The target is a TfoX family protein from Hyphomicrobiales, possibly a single domain of it. Its site combines strands and loops, with small, hydrophobic and aromatic residues alongside several arginines.

Target sequence: MFGGAGVYCDGLMFGLVAGEVLYFRVDAGNGAAFAAEGLEPFTYQARGRDVVLPYRRVPERLFDDPDEMTAWAREALAAARRAAARRRPRHGRSRP

The binder is a nanobody, which starts as: QVQLQESGGGLVQAGGSLRLSCAASRSFYNVLELNWYRQPPGMQRELVATIIVDEDPSYADSVKGRFTISRDRARNTVYLQMNSLKPEDTGVYYCNAVGFRAGSSHPEEYWGQGTQVTVSS

Folding the sequences together gives this model.
Amino acid sequence: MFGGAGVYCDGLMFGLVAGEVLYFRVDAGNGAAFAAEGLEPFTYQARGRDVVLPYRRVPERLFDDPDEMTAWAREALAAARRAAARRRPRHGRSRP
Amino acid sequence: QVQLQESGGGLVQAGGSLRLSCAASRSFYNVLELNWYRQPPGMQRELVATIIVDEDPSYADSVKGRFTISRDRARNTVYLQMNSLKPEDTGVYYCNAVGFRAGSSHPEEYWGQGTQVTVSS
Repeated sequence: MFGGAGVYCDGLMFGLVAGEVLYFRVDAGNGAAFAAEGLEPFTYQARGRDVVLPYRRVPERLFDDPDEMTAWAREALAAARRAAARRRPRHGRSRP
Repeated sequence: QVQLQESGGGLVQAGGSLRLSCAASRSFYNVLELNWYRQPPGMQRELVATIIVDEDPSYADSVKGRFTISRDRARNTVYLQMNSLKPEDTGVYYCNAVGFRAGSSHPEEYWGQGTQVTVSS
């Protein structure tokens, strides 16, 4: 039985496991696939409020299909990389 | 269990700068958000700055443009750079984290013990 844990690549969190549920990072680039299947976001309570993170549970079928799991994970990592690029200072880096 | 320890507080003249540090006893990989709060004398504790994982930092209006929150994952440390300090910035500053404890499926909240910041006119 898992506790909660982040899933990382190169220091970037692109996934989250809470209980027995896997969530992947979403943004506009990959969110349509999640919306099409009605997959709910990860939420928690802190500081007296509900927090909704940009992570949505994955389809259960991915656990039976390593190739599809890999494809969805790559899209989640791409979303995490886009978010990280947005956080960089304007003068500190060129855009790719 | 994550334990948080603040440092870097002290007495500074108005217009000066301080850098607060908050060291975690364990890796920040299980941390979902990192916050700085402050409690001015005789007032309630208020949120000052926030990093939620993979989001841009956010700030209270009263400190925006003067304070910067940042994180060093390699050192398990979060910082609050405080510039152009004013007497109204005086208070006890608390580090706060929300993250997973080992074996738990629910995030839990952790607080440091606080560090005093005093800004004299």

Numbering is sequential along each chain, not by an antibody scheme. Structures and outcomes alike are computed, with no experimental backing. Every swap is made in the binder and compared with the parent sequence, the best design so far.

## Variant 1

Problem: If you try E33->D/S105->D, what do you anticipate for binding?

Solution: Essentially no predicted change, so the parent stays. In CDR1, D33 keeps the hydrogen bond to target Y44, loses its packing there and moves its salt bridge from target R49 to R47. In CDR3, D105 gains a backbone hydrogen bond with target G19. Gains and losses may cancel.

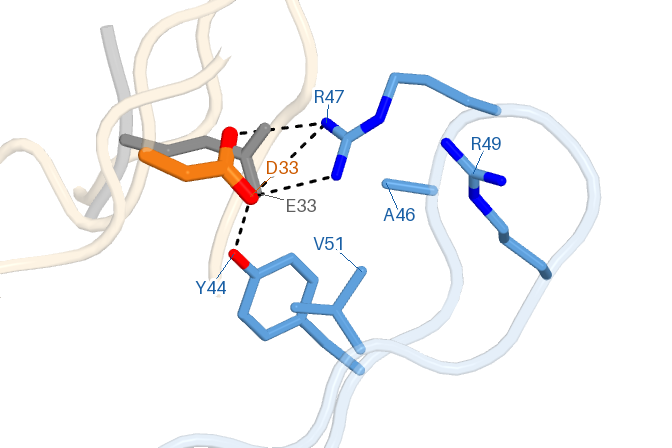
E33->D near target Y44, R47 and R49, with the old side chain gray, the new one orange and target residues blue. Only one of the repeated predictions is pictured each time, with dashes for its possible hydrogen bonds; only those that persist from model to model count as bonds in the text.

## Variant 2

Problem: Does P107->F give better affinity than the parent sequence has?

Solution: No, poorer predicted affinity. P107 in CDR3 packs against target Y44, whereas the variant cannot be placed reliably. Phenylalanine may be too bulky, or the loop may need proline's rigidity.

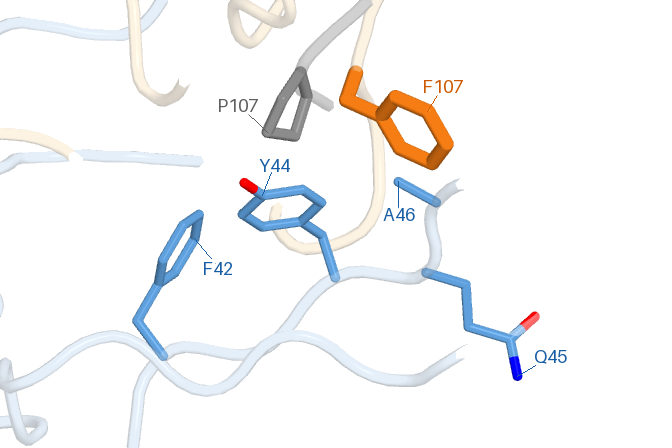
P107->F near target F42 and Y44.

## Variant 3

Problem: How does N30->L/E33->Q/S104->G affect complex formation?

Solution: It is predicted to be favoured, and all three swaps carry forward. In CDR1, N30 only grazes the target, while L30 packs against its hydrophobic A5 and M13. Q33 keeps the hydrogen bond to target Y44 but loses the salt bridge, and G104 in CDR3 loses a backbone bond with target G4. Binder D56 and E109 gain backbone partners in target R88 and R47, respectively. No swap can be credited alone.

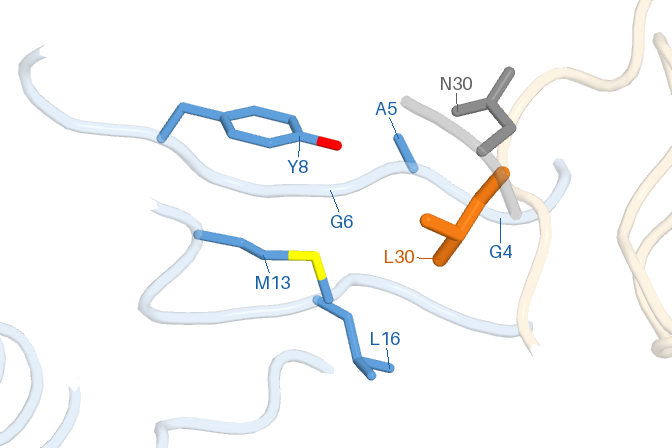
N30->L near target A5 and M13.

## Variant 4

Problem: By your estimate, does D56->S strengthen, weaken or preserve binding?

Solution: It is predicted to preserve it, and the parent stays. D56 in CDR2 lies against target R87 and R88 and hydrogen-bonds to the R88 backbone. Serine only brushes R87, so those contacts appear dispensable.

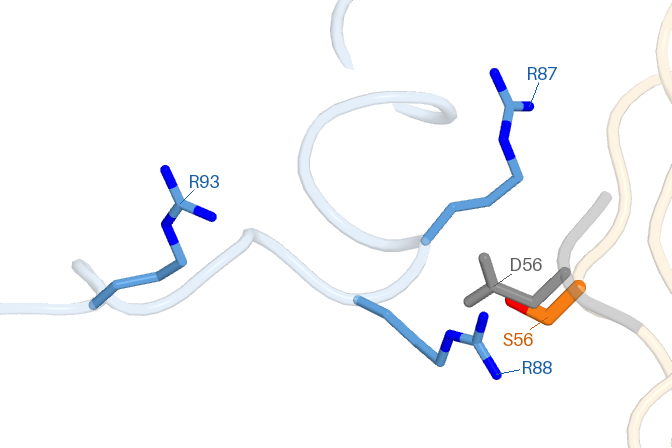
D56->S near target R87 and R88.

## Variant 5

Problem: What would you expect of binding after F100->L?

Solution: A predicted decline. F100 in CDR3 spans target G4, A18 and F42. Leucine retains only A18, the pose shifts, and hydrogen bonds to the backbone of target R47 and R88 disappear. This patch seems to need the ring's broad surface.

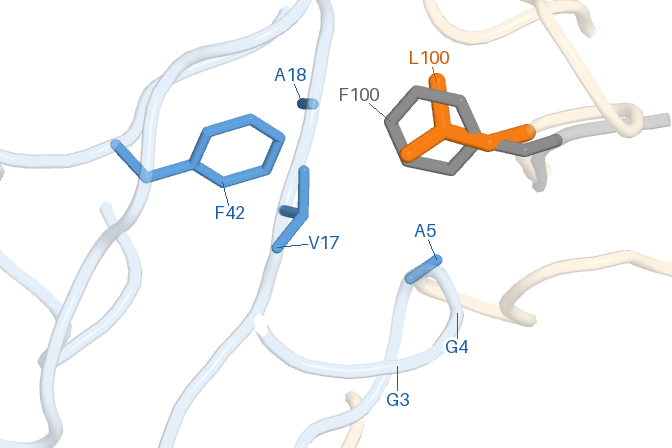
F100->L near target G4, A18 and F42.

## Variant 6

Problem: Does E109->T improve on the parent's affinity?

Solution: No, predicted affinity is about equal, so the parent stays. E109 in CDR3 hydrogen-bonds to the backbone of target R47, while the shorter threonine makes no lasting contact. That bond apparently adds little.

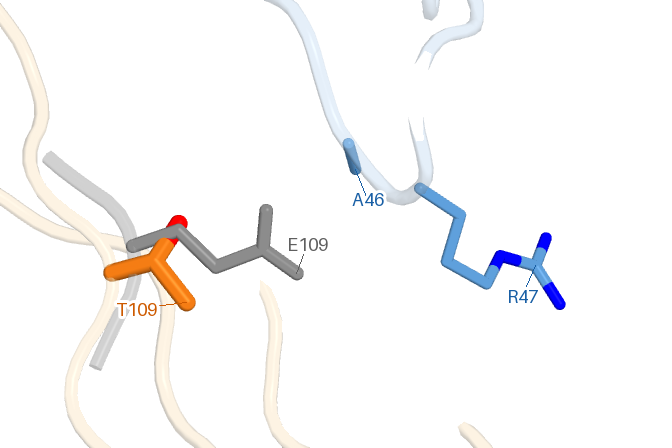
E109->T near target A46 and R47.

## Variant 7

Problem: Predict the effect of L32->V/D56->W/F100->L on complex formation.

Solution: It is predicted to be strongly disfavoured, with no reliable placement. In the parent, L32 in CDR1 packs against target F42 and Y44, and F100 also touches F42. Shrinking both may undermine that aromatic patch, though the bulky tryptophan replacing D56 beside target R87 could contribute.

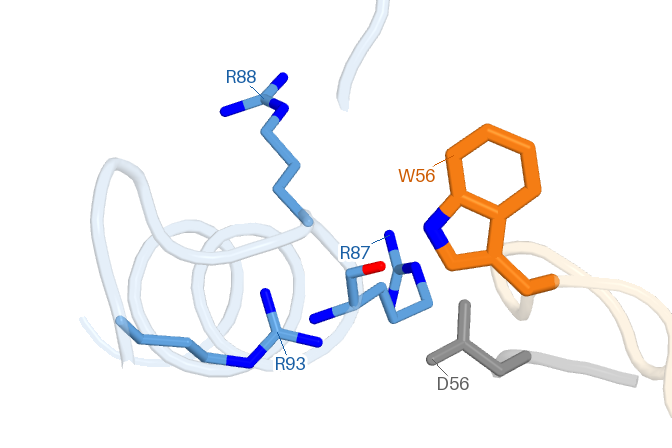
D56->W near target R87 and R88.

## Variant 8

Problem: Would you estimate that L30->E strengthens, weakens or preserves binding?

Solution: It weakens it, by the computed estimate. Glutamate keeps leucine's contact with target A5, adds G6 and hydrogen-bonds to Y8, but loses M13. Binder D56 and E109 also lose their hydrogen bonds. A charge may be costly on this largely nonpolar surface, despite the new bond.

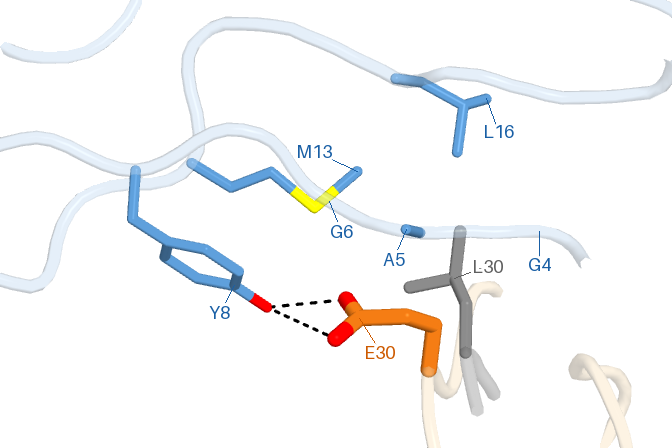
L30->E near target A5, Y8 and M13.

## Variant 9

Problem: If you try L32->Y, what happens to binding?

Solution: A large predicted decline. Leucine fits against target F42 and Y44, but tyrosine yields no dependable model of the complex. An aromatic neighbourhood need not welcome another ring, and there may simply be no room.

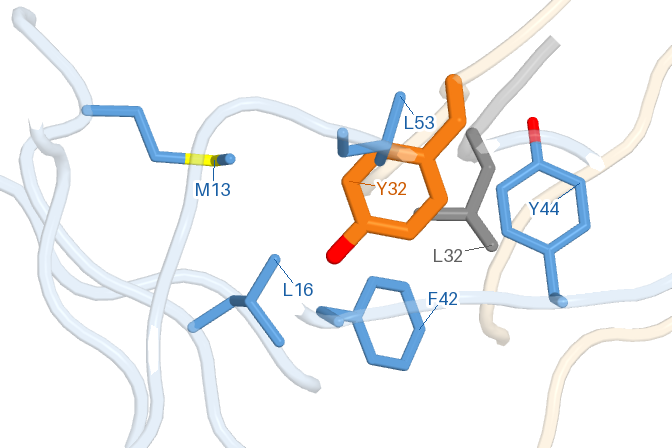
L32->Y near target F42, Y44 and L53.

## Variant 10

Problem: Does D54->I/D56->A/F100->L give better affinity than the parent has?

Solution: No, far poorer predicted affinity, and the binder's position is uncertain. Isoleucine cannot reproduce the hydrogen bond from D54 in CDR2 to target Y55, nor alanine that from D56 to the target's R88 backbone. F100->L is already unfavourable alone, so the CDR2 swaps cannot be judged separately.

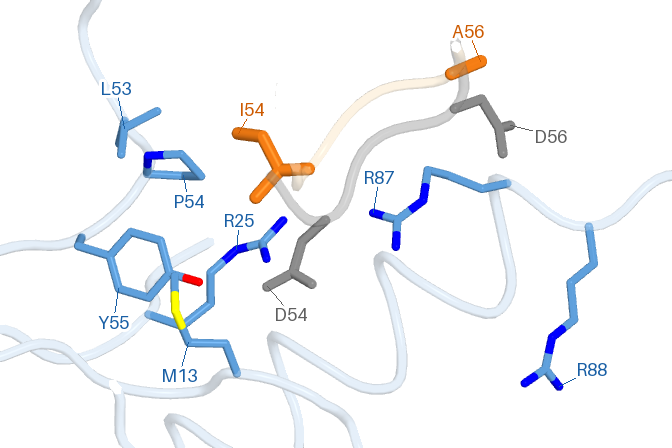
D54->I/D56->A near target R25, Y55, R87 and R88.

## Variant 11

Problem: What does Y29->S do to complex formation?

Solution: It is predicted to be strongly favoured, and S29 joins the parent sequence. Y29 in CDR1 makes only glancing contact with target G4, whereas serine hydrogen-bonds to its backbone. Glycine leaves the backbone accessible, and a short hydroxyl side chain plausibly reaches it where a long ring cannot.

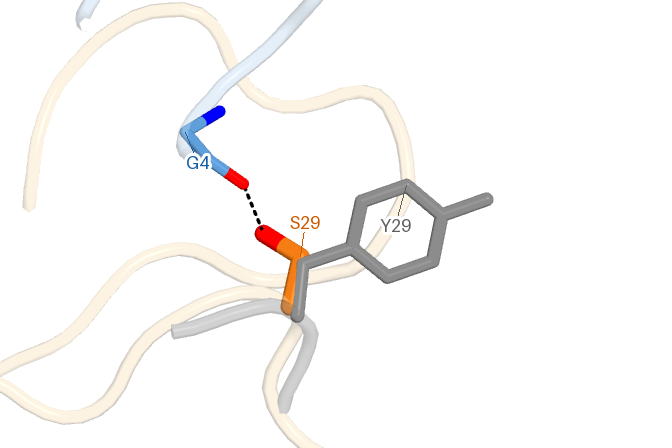
Y29->S near target G4.

## Variant 12

Problem: What is your best estimate for D54->Q/V98->I: stronger, weaker or preserved binding?

Solution: Stronger, by the computed estimate, and both swaps carry forward. Q54 gives up aspartate's salt bridge with target R25 and hydrogen bond to Y55. Instead it packs on target M13, bonds to that residue's backbone and adds a second hydrogen bond to R87. In CDR3, I98 extends valine's packing on target Y44 to A46. The extra reach of either side chain could explain the gain.

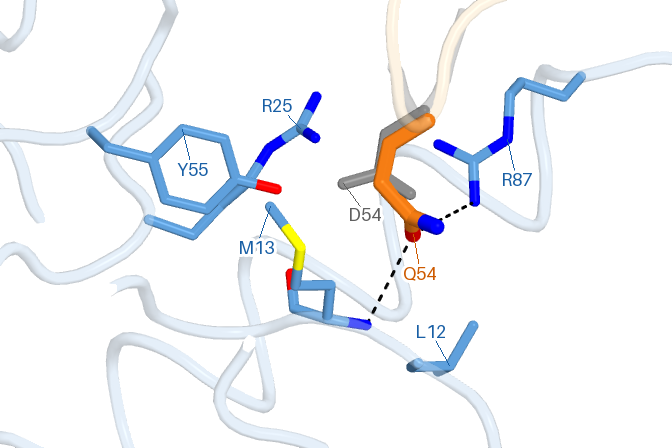
D54->Q near target M13, R25, Y55 and R87.

## Variant 13

Problem: What do you anticipate for binding with S29->D/D56->R/F100->G?

Solution: A large predicted decline. The pose shifts, and D29 trades serine's bond to target G4 for a backbone bond with G6. R56 bonds to the backbone of target R86 rather than R88, bringing positive charge among arginines. G100 loses the ring's packing on target G4, A18 and F42. That loss fits the F100->L result, but all three swaps may contribute.

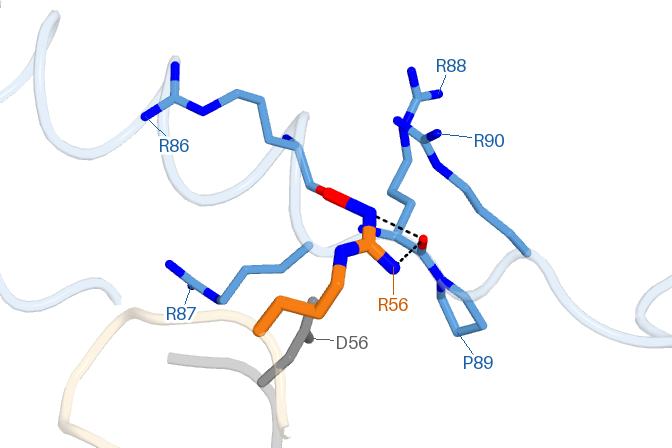
D56->R near target R86, R87 and R88.

## Variant 14

Problem: Does S105->R raise affinity above the parent's?

Solution: No, predicted affinity is about equal, and the parent stays. Serine only skims the target around G3 and G19, while arginine forms a salt bridge with target E20. An exposed ion pair may gain little over contact with water.

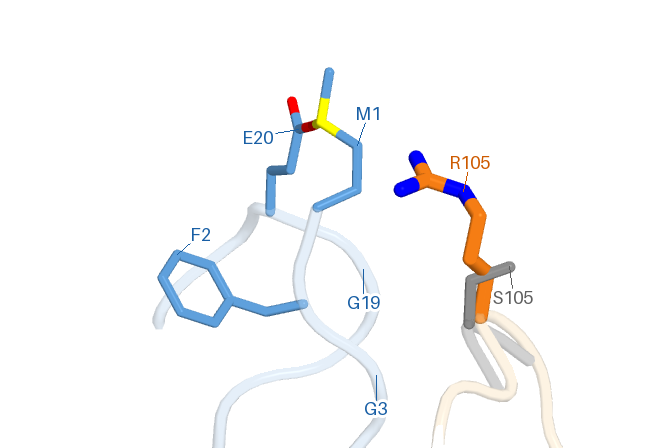
S105->R near target G19 and E20.

## Variant 15

Problem: Predict how L32->V/D56->E affects complex formation.

Solution: It is predicted to be disfavoured. V32 keeps target Y44 but no longer reaches F42. E56 still lies against target R87 but loses the R88 bond, and binder Q54 loses its bond to target M13. Since position 56 tolerates serine in an earlier parent, valine is the likelier cause, though it is not tested alone.

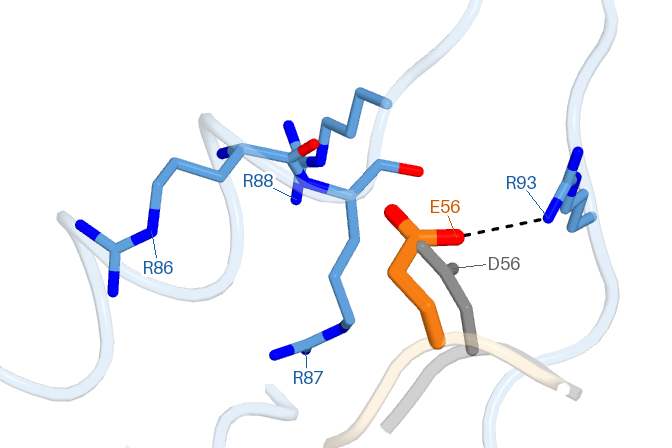
D56->E near target R87 and R88.

## Variant 16

Problem: Does L32->D, in your estimation, strengthen, weaken or preserve binding?

Solution: It weakens it greatly, by the computed estimate, and no trustworthy pose emerges. Aspartate probably fails to replace leucine's packing on target F42 and Y44, and would bury a charge against their rings.

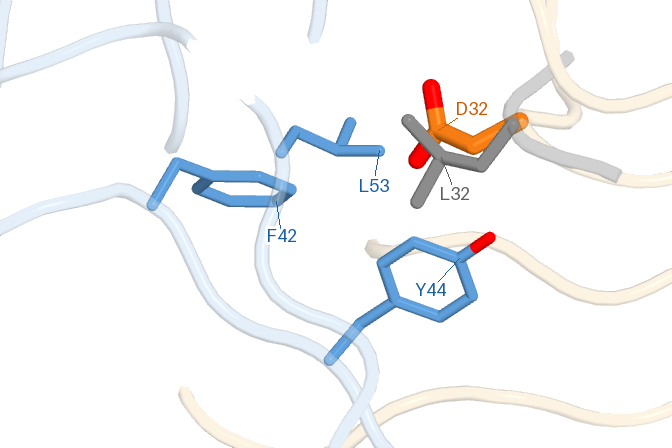
L32->D, overlaid on the parent's pose, near target F42 and Y44.

## Variant 17

Problem: If you try Q54->Y, what outcome do you expect for binding?

Solution: A large predicted decline. Tyrosine packs against target R25, L53, P54 and Y55, but glutamine's hydrogen bonds to M13 and R87 vanish, as does binder D56's bond to target R88. Broad packing seems a poor substitute for well-placed polar contacts here.

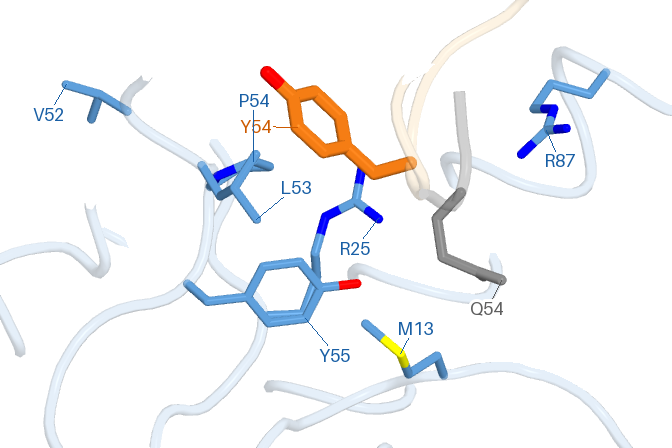
Q54->Y near target M13, R25, Y55 and R87.

## What this target wants

The best design overall is variant 12, which carries Y29->S/N30->L/E33->Q/D54->Q/V98->I/S104->G and is predicted to bind far better than the start, with a confidently modelled interface.

Its sequence: QVQLQESGGGLVQAGGSLRLSCAASRSFSLVLQLNWYRQPPGMQRELVATIIVQEDPSYADSVKGRFTISRDRARNTVYLQMNSLKPEDTGVYYCNAIGFRAGGSHPEEYWGQGTQVTVSS

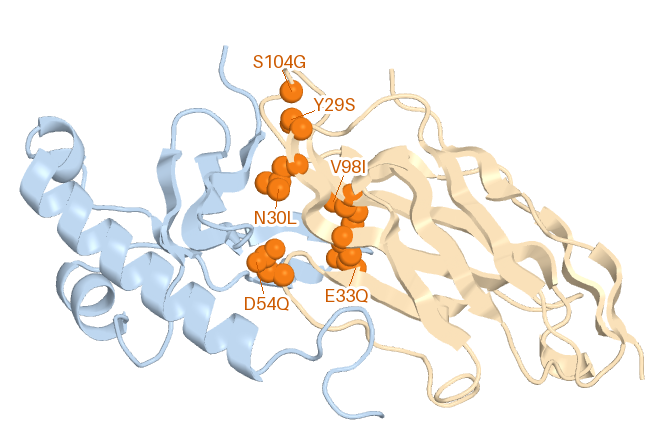
The whole final complex, with the target pale blue, the binder pale orange and side chains that differ from the start as orange spheres.

The predictions favour a closely fitted hydrophobic centre: leucine at binder position 32 against target F42 and Y44, and phenylalanine at 100 across target G4, A18 and F42. Binder L30 on target A5, and I98 and Q33 on target Y44, complete this face, although each arrives with other swaps.

Around it, they favour neutral hydrogen-bonding side chains: a small serine at binder position 29 for the target's G4 backbone, and glutamine at 54 to link target M13 and R87. Binder positions 56, 105 and 109 tolerate the single swaps tried, and a new salt bridge alone brings no predicted gain.

They argue against a ring or an acid at binder position 32, an acid at 30, a smaller side chain at 100, tyrosine at 54 and phenylalanine in place of P107.